Researcher: The target is 5'-deoxynucleotidase: MTEPAPVFASGVDNERLNAQLRFLLEADKLKRILRQSLLVDGSRRENSAEHSWHLALSARTFAEYAPEGTDIDRVVEMLVLHDIVEIDAGDTFLFDTVNSRTQAERERAAADRIFPLLPEDQAERARELWEEFEARATAEARFARAVDRLSPMLANWHNEGGTWVRFGITRAQVMEKVKLIQEGSEALGAYATALVDDADRRGYFRT

The starting nanobody, numbered sequentially along its chain, is: DVQLVESGGGLVQPGGSLRLSCAASESLFRGYPMAWYRQGPGEQRELVAVILTSGRTDYADSVKGRFTISRDNAKNMVYLLMSNLRPEDTAVYYCNRNPDDPWGQGTQVTVSS

Modelled complex:
Amino acid sequence: MTEPAPVFASGVDNERLNAQLRFLLEADKLKRILRQSLLVDGSRRENSAEHSWHLALSARTFAEYAPEGTDIDRVVEMLVLHDIVEIDAGDTFLFDTVNSRTQAERERAAADRIFPLLPEDQAERARELWEEFEARATAEARFARAVDRLSPMLANWHNEGGTWVRFGITRAQVMEKVKLIQEGSEALGAYATALVDDADRRGYFRT
Amino acid sequence: DVQLVESGGGLVQPGGSLRLSCAASESLFRGYPMAWYRQGPGEQRELVAVILTSGRTDYADSVKGRFTISRDNAKNMVYLLMSNLRPEDTAVYYCNRNPDDPWGQGTQVTVSS
Repeated sequence: MTEPAPVFASGVDNERLNAQLRFLLEADKLKRILRQSLLVDGSRRENSAEHSWHLALSARTFAEYAPEGTDIDRVVEMLVLHDIVEIDAGDTFLFDTVNSRTQAERERAAADRIFPLLPEDQAERARELWEEFEARATAEARFARAVDRLSPMLANWHNEGGTWVRFGITRAQVMEKVKLIQEGSEALGAYATALVDDADRRGYFRT
Repeated sequence: DVQLVESGGGLVQPGGSLRLSCAASESLFRGYPMAWYRQGPGEQRELVAVILTSGRTDYADSVKGRFTISRDNAKNMVYLLMSNLRPEDTAVYYCNRNPDDPWGQGTQVTVSS
């Protein structure tokens, strides 16, 4: 019986590095998880890895709109990790009430599998950051959530209503998610509210 | 299986202090942020303080400088030391690791002269 060689590390026996490589190769799978949102130019569906990259960039770009004292480096790290559970759980459309009932359970099972691929110290930190994001209890987590929620709204506005039109979403449903933006950033919340008002005037919401 | 049990509430005069406790099973506590929330009469539940497994904390602006959250990972306990209490701090206080998880019964804090 042949054991699989470490990934491209044949002859290298570093248990910590091998665990890190296994984690990163597992994380590669996030690139094939497709979101319902289109790219801003409408050319294709966004994947969850490029979504996470774009959010990390957004967090640095919008840093001045975070509450004073917010650790933006922590926000960036959190956003890079926040959707890694989708490797197993898939991307659940924000307004899918049927699948969202089991989403938390599926995501926790994914977290229990994926984060322990890392060495214990890194696994504990990654899990802490993910749980912090999910709980929305720190300024960092609320700002991360705000950035995460704003992104698909921009995609929809630039795609003639995008998923709002495609799935028949009401203004009231969208405003419930704008509350999450408001909780993380006053300025981004105000922008999101104005964007929803404009989208409503354009007829993008189901009545 | 139990769960989260809040205790330490009571009646106190303005300016007084109380220390709330939250006991959790290891499965609910280990590896999770733990937070205190409160719900005043006719109000929505609001976040008060959070502490991560690393010891990192954050507080609502309304309680900064007056409240201190702490945790004892060996005992699966989280605490909220409340100082300089005001009538607007009157509420039922809850602990939880995630607002989407089930809530305990809470512990009543009443600040009244």

Modeller: Every structure and outcome here comes from computational prediction, with nothing measured in an assay.

Researcher: Judge the candidate with L to F at position 52 and D to K at position 58, both in CDR2: does predicted binding drop?

Modeller: Yes, sharply. In the starting design, L52 rests against the target's E128, while D58 touches its T138, hydrogen-bonds to its A139 backbone and sits near the like charge of its E140. The candidate cannot be placed reliably, so neither substitution can be singled out.

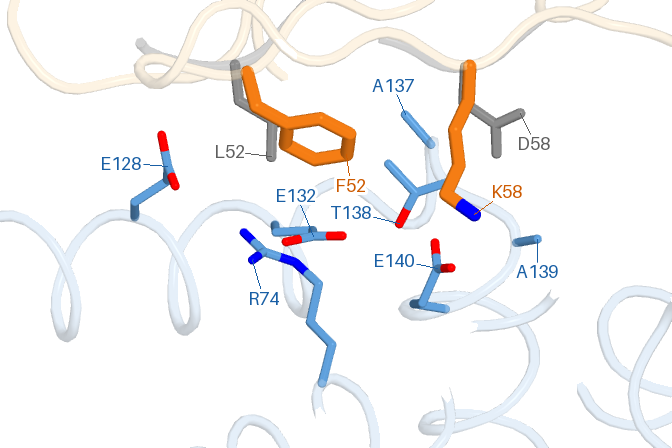
Positions 52 and 58 changed to F and K, overlaid on the earlier pose near target E128, T138 and E140, with old side chains gray, new ones orange and target residues blue. Only one of the repeated predictions is pictured each time, with dashes for its possible hydrogen bonds; the discussion ignores those that don't recur across predictions.

Researcher: Does L to F at position 52 with D to E at position 58 enhance predicted binding?

Modeller: No, it greatly reduces it, again leaving no dependable pose. E preserves the negative charge at 58, so charge reversal cannot explain both results. The shared F52 may fit poorly in this setting, but it has not been isolated.

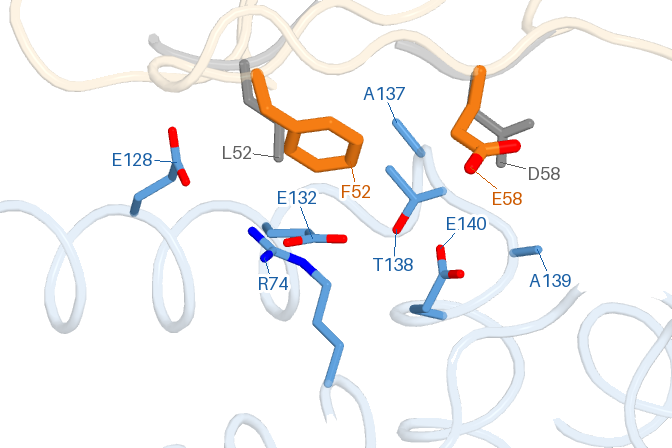
Positions 52 and 58 changed to F and E, overlaid on the earlier pose near target E128, T138 and E140.

Researcher: If P to A at position 33, in CDR1, and D to K at position 58 went in, would the modelled complex be more or less stable?

Modeller: More stable, and this becomes the incumbent. The pose shifts: K58 forms a salt bridge with the target's E132, despite lying near its positive R74. A33 only grazes the target's E131, which P33 pressed against. The binder's G31 gains a backbone hydrogen bond to target R127, and its R30 meets target R108, while its T53 and S54 give up hydrogen bonds to target E128. Lysine plausibly suits this acidic helix, but the credit belongs to the pair.

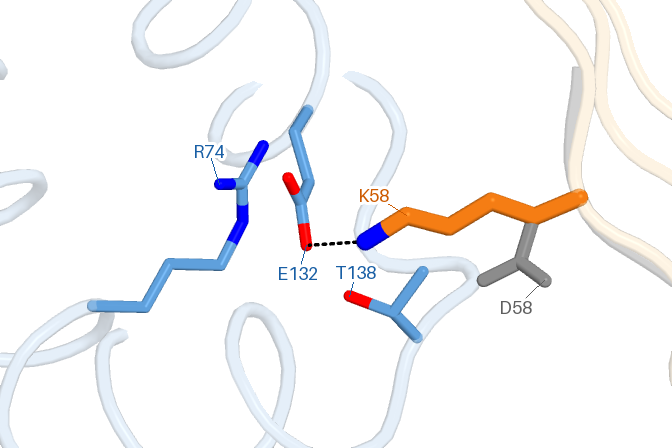
D to K at position 58 near target R74, E132 and T138, with the old binder overlaid on the new pose.

Researcher: Up, down or flat: predicted binding after G to M at position 31, in CDR1?

Modeller: Far down. G31 was bonding through its backbone to the target's R127, and with methionine no convincing pose emerges. Glycine needs little room and allows unusual backbone angles, and the loop may depend on either property.

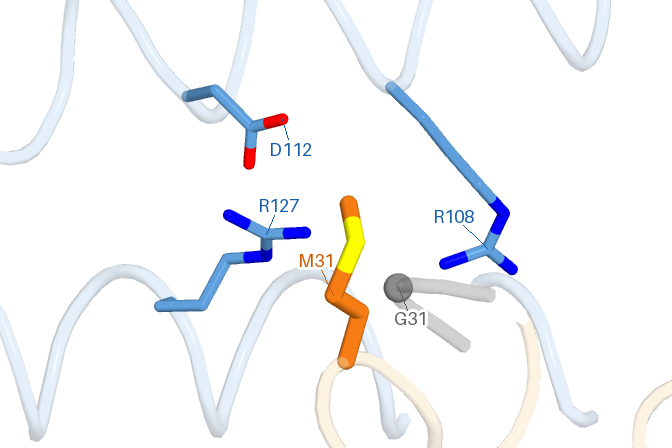
G to M at position 31 near target R108, D112 and R127.

Researcher: If we swap in L to K at position 52 and T to G at position 53, in CDR2, is the binder predicted to hold on any differently?

Modeller: Yes, much more weakly, with no trustworthy placement. L52 lay against the target's E128, and T53 hydrogen-bonded to its E131 through both backbone and side chain. Glycine removes that hydroxyl, and a lysine near glutamates is apparently no compensation, though either change could be responsible.

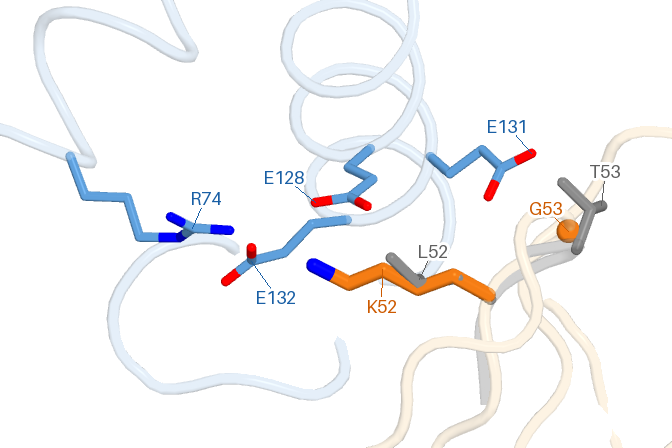
L to K at position 52 and T to G at position 53 near target E128, E131 and E132.

Researcher: Would G to S at position 31 with P to G at position 99, in CDR3, likely compromise the hold?

Modeller: Yes, severely, by prediction, and the pose becomes uncertain. The incumbent's G31 bonds to target R127 and its P99 leans on target R136. Even a small side chain at 31 may be unwelcome, but replacing rigid proline with glycine could also loosen CDR3.

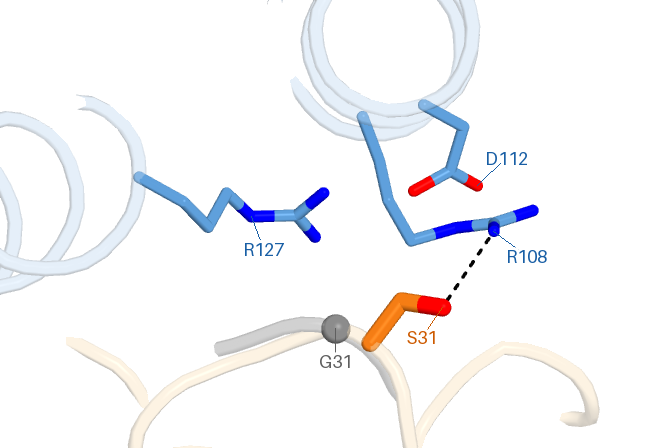
G to S at position 31 near target R108, D112 and R127.

Researcher: Judge R to S at position 30, in CDR1, with P to D at position 99: does predicted binding drop?

Modeller: Yes, it drops. S30 hardly reaches the target's R108, removing both the packing and the like-charge encounter of R30. D99 trades proline's packing for a salt bridge with target R136, but approaches the negative target E183. The binder's N98 gains a hydrogen bond to the target's E134 backbone. Repulsion or lost proline rigidity might outweigh these gains.

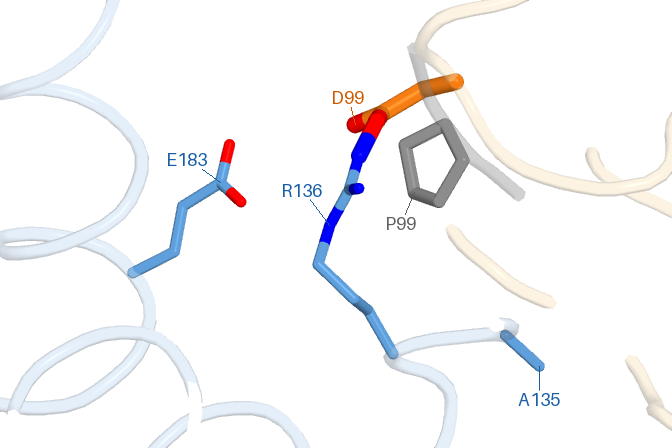
P to D at position 99 near target A135, R136 and E183.

Researcher: Does R to S at position 30 with L to F at position 52 enhance predicted binding?

Modeller: Yes, and this is the new incumbent. Where L52 reached only the target's E128, F52 spreads across its E128, E131 and E132. An aromatic ring can lie against the nonpolar stems of glutamates. S30 again eases the like-charge contact with target R108, and N98 again bonds to the target's E134 backbone, although the binder's Y32 and V50 lose some packing. F52 fared badly in the starting design alongside changes at 58, so its value seems to depend on its surroundings.

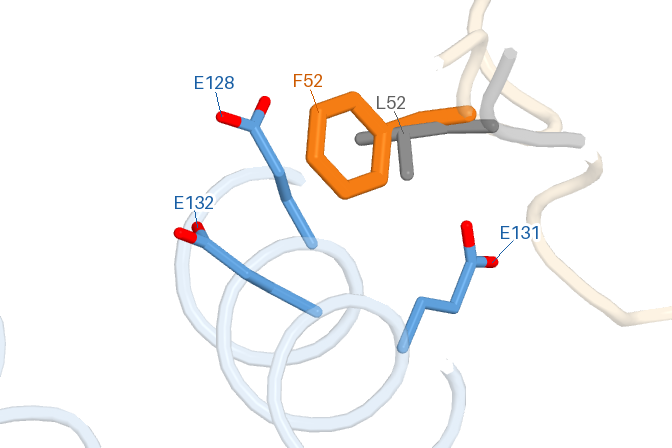
L to F at position 52 near target E128, E131 and E132.

Researcher: With Y to G at position 32, in CDR1, would the modelled complex be more or less stable?

Modeller: Less stable. Y32 hydrogen-bonds to the backbone of the target's A104 and lies against its R108. G32 does neither and merely brushes target E131. Tyrosine's reach, ring and hydroxyl probably help fasten CDR1 to that helix.

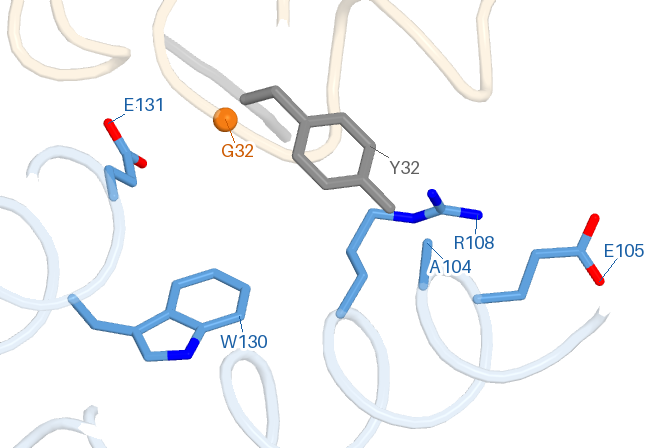
Y to G at position 32 near target A104, R108 and E131.

Researcher: Up, down or flat: predicted binding after R to F at position 97, in CDR3?

Modeller: Down. Either side chain only skims the target around A135, so direct contacts don't explain it. Elsewhere, CDR1 gains contacts with target E105, R108 and W130, while the binder loses N98's bond to target E134 and S54's packing against target E124. R97 may matter indirectly, by shaping the loops.

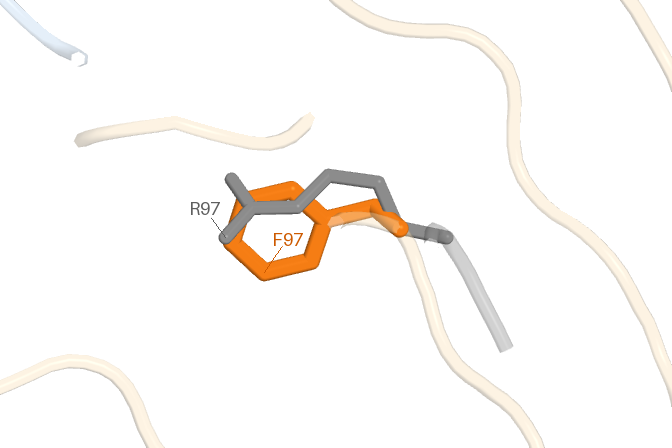
R to F at position 97, with no target residue close enough to be drawn.

Researcher: If we swap in T to S at position 53, is the binder predicted to hold on any differently?

Modeller: Yes, it holds on better, and this takes over as incumbent. S53 retains the backbone and side-chain hydrogen bonds to the target's E131, while threonine's packing against it disappears. The hydroxyl seems to be the useful part. Removing the methyl may let it settle more comfortably, though the contacts don't show why.

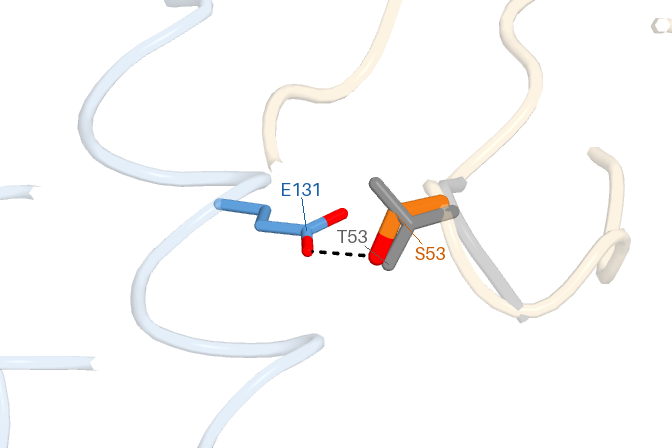
T to S at position 53 beside target E131.

Researcher: Would G to Y at position 31 with F to L at position 52 likely compromise the hold?

Modeller: Yes, a large loss is predicted, with no credible pose. This puts bulk where G31 bonds to the target's R127 and removes the ring covering its E128, E131 and E132. It fits the earlier sensitivity at 31, but both changes could contribute.

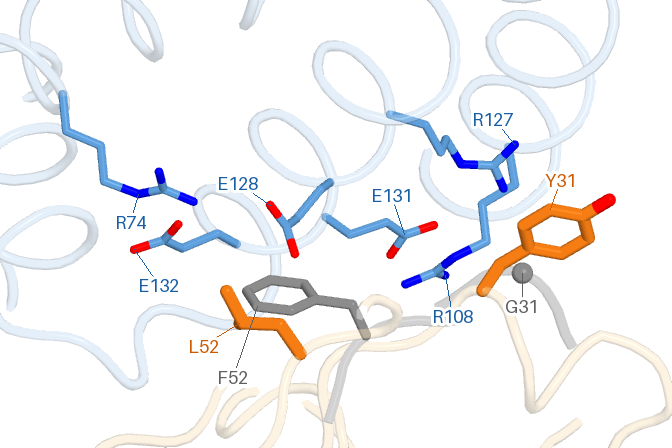
G to Y at position 31 and F to L at position 52 near target R127, E128, E131 and E132.

Researcher: Judge F to H at position 52 with D to W at position 100, in CDR3: does predicted binding drop?

Modeller: Yes, steeply, and the binder's position is left unresolved. Histidine offers the target's glutamates a smaller, more polar ring than F52, and tryptophan cannot reproduce D100's salt bridge with target R136. Their separate effects are unknown.

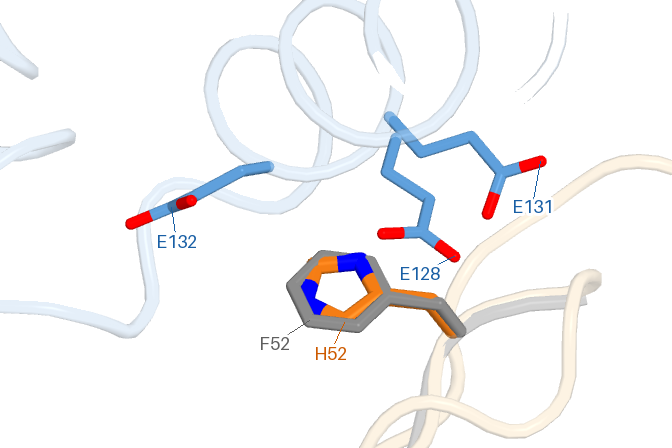
F to H at position 52, overlaid on the earlier pose near target E128, E131 and E132.

Researcher: Does R to H at position 97 with P to K at position 99, both in CDR3, enhance predicted binding?

Modeller: No, it reduces it greatly. H97 stays at the fringe near target A135, much like R97, and K99 rests on target R136 as proline did. Such similar contacts don't account for the loss. A change in the shape of CDR3 is one possibility.

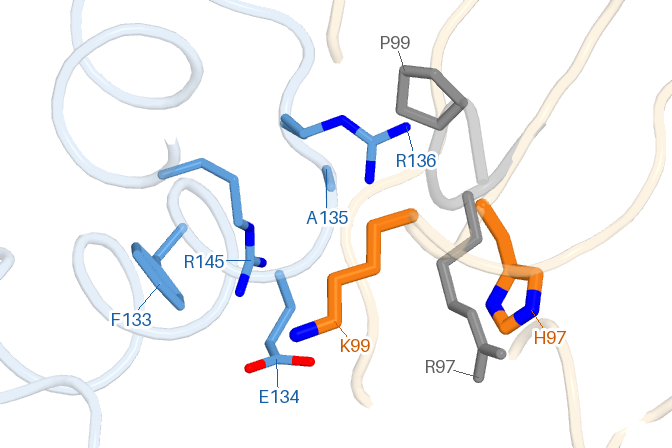
R to H at position 97 and P to K at position 99 near target E134, A135 and R136, with the old binder overlaid on the new pose.

Researcher: With V to I at position 50, in CDR2, and D to G at position 100, would the modelled complex be more or less stable?

Modeller: About equally stable, so the incumbent stays. I50, like valine, makes only glancing contact around the target's A137 and T138. G100 gives up the salt bridge with target R136, but the binder's N98 gains a hydrogen bond to that arginine, perhaps compensating. The bridge appears dispensable, at least in this pairing.

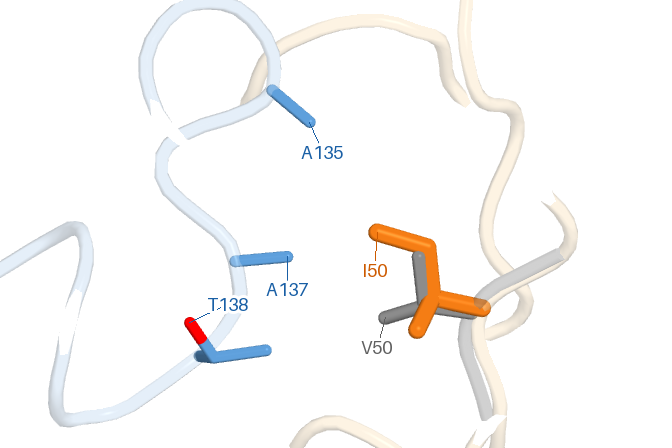
V to I at position 50 near target A135, A137 and T138.

Researcher: Up, down or flat: predicted binding after F to L at position 52 alone?

Modeller: Down, by a wide margin. L52 keeps the target's E128 but no longer covers its E131 and E132. The binder's A33 also loses its packing on target E131, and new contacts from its Y32 and V50 don't make up the difference. This isolates phenylalanine's value in the incumbent, probably as a broad surface across the helix.

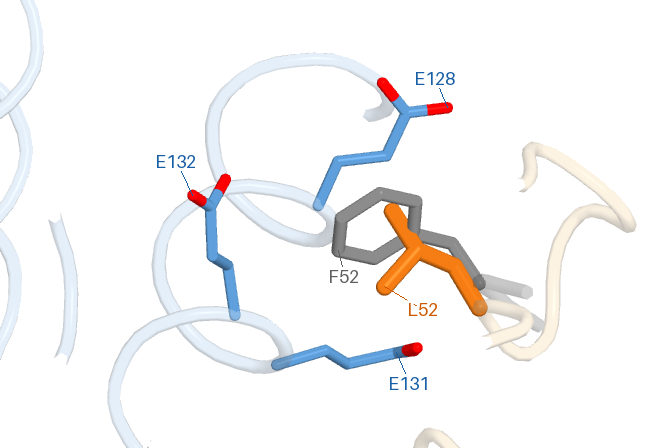
F to L at position 52 near target E128, E131 and E132.

Researcher: If we swap in S to R at position 53, in CDR2, and N to R at position 98, in CDR3, is the binder predicted to hold on any differently?

Modeller: Yes, it loses much of its hold. R53 keeps the backbone bond to the target's E131 and forms a salt bridge with it, but presses against the positive target R127. R98 replaces a hydrogen bond to the target's E134 backbone with a salt bridge to that residue. Meanwhile, the binder's K58 loses its bridge to target E132, and its A33 slips off target E131. The long arginines may disturb the fit more than their charges help.

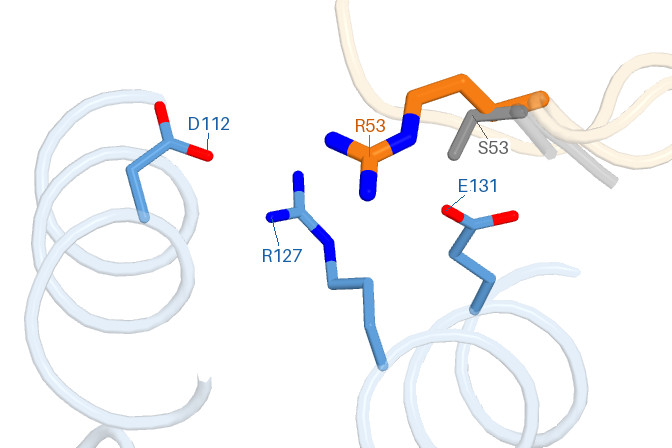
S to R at position 53 near target D112, R127 and E131.

Researcher: Which design comes out best overall?

Modeller: The incumbent, predicted to bind far better than the start and modelled with a confident interface. It carries R to S at position 30, P to A at 33, L to F at 52, T to S at 53 and D to K at 58: DVQLVESGGGLVQPGGSLRLSCAASESLFSGYAMAWYRQGPGEQRELVAVIFSSGRTKYADSVKGRFTISRDNAKNMVYLLMSNLRPEDTAVYYCNRNPDDPWGQGTQVTVSS

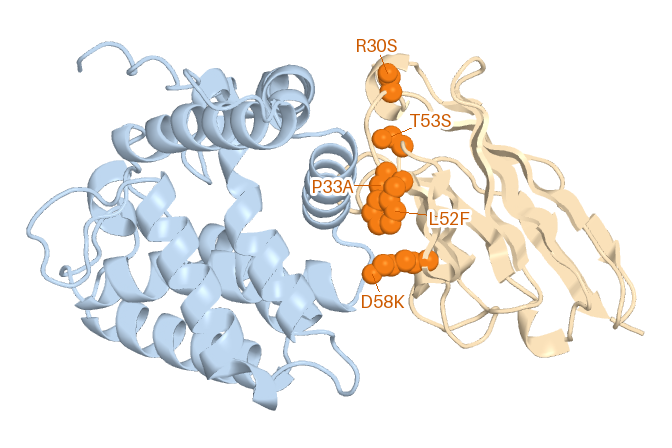
The whole final complex, with the target pale blue, the binder pale orange and side chains that differ from the start shown as orange spheres.

Researcher: What does this target want from a binder?

Modeller: The predictions favor a close fit along its acidic helix at E128, E131 and E132. In the binder, that means phenylalanine at 52 to span them and a small hydroxyl side chain at 53 to bond with target E131. The binder's R56 and K58 supply salt bridges to target E128 and E132, although R56 was never varied and K58 helped only in company with A33.

In CDR1, they favor glycine at 31, bonding to target R127, and tyrosine at 32, reaching target A104 and R108. S30 bonds to R108 through its backbone, but its separate benefit is unproven. In CDR3, they favor keeping R97, N98 and P99 by the target's E134 to R136, while D100 looks more negotiable.

They argue against adding a side chain at 31, shrinking 32 or 52, and introducing charges just to make salt bridges. The target's arginines lie among its glutamates, and new bridges do not guarantee better predicted binding when they bring like charges together or cost existing contacts.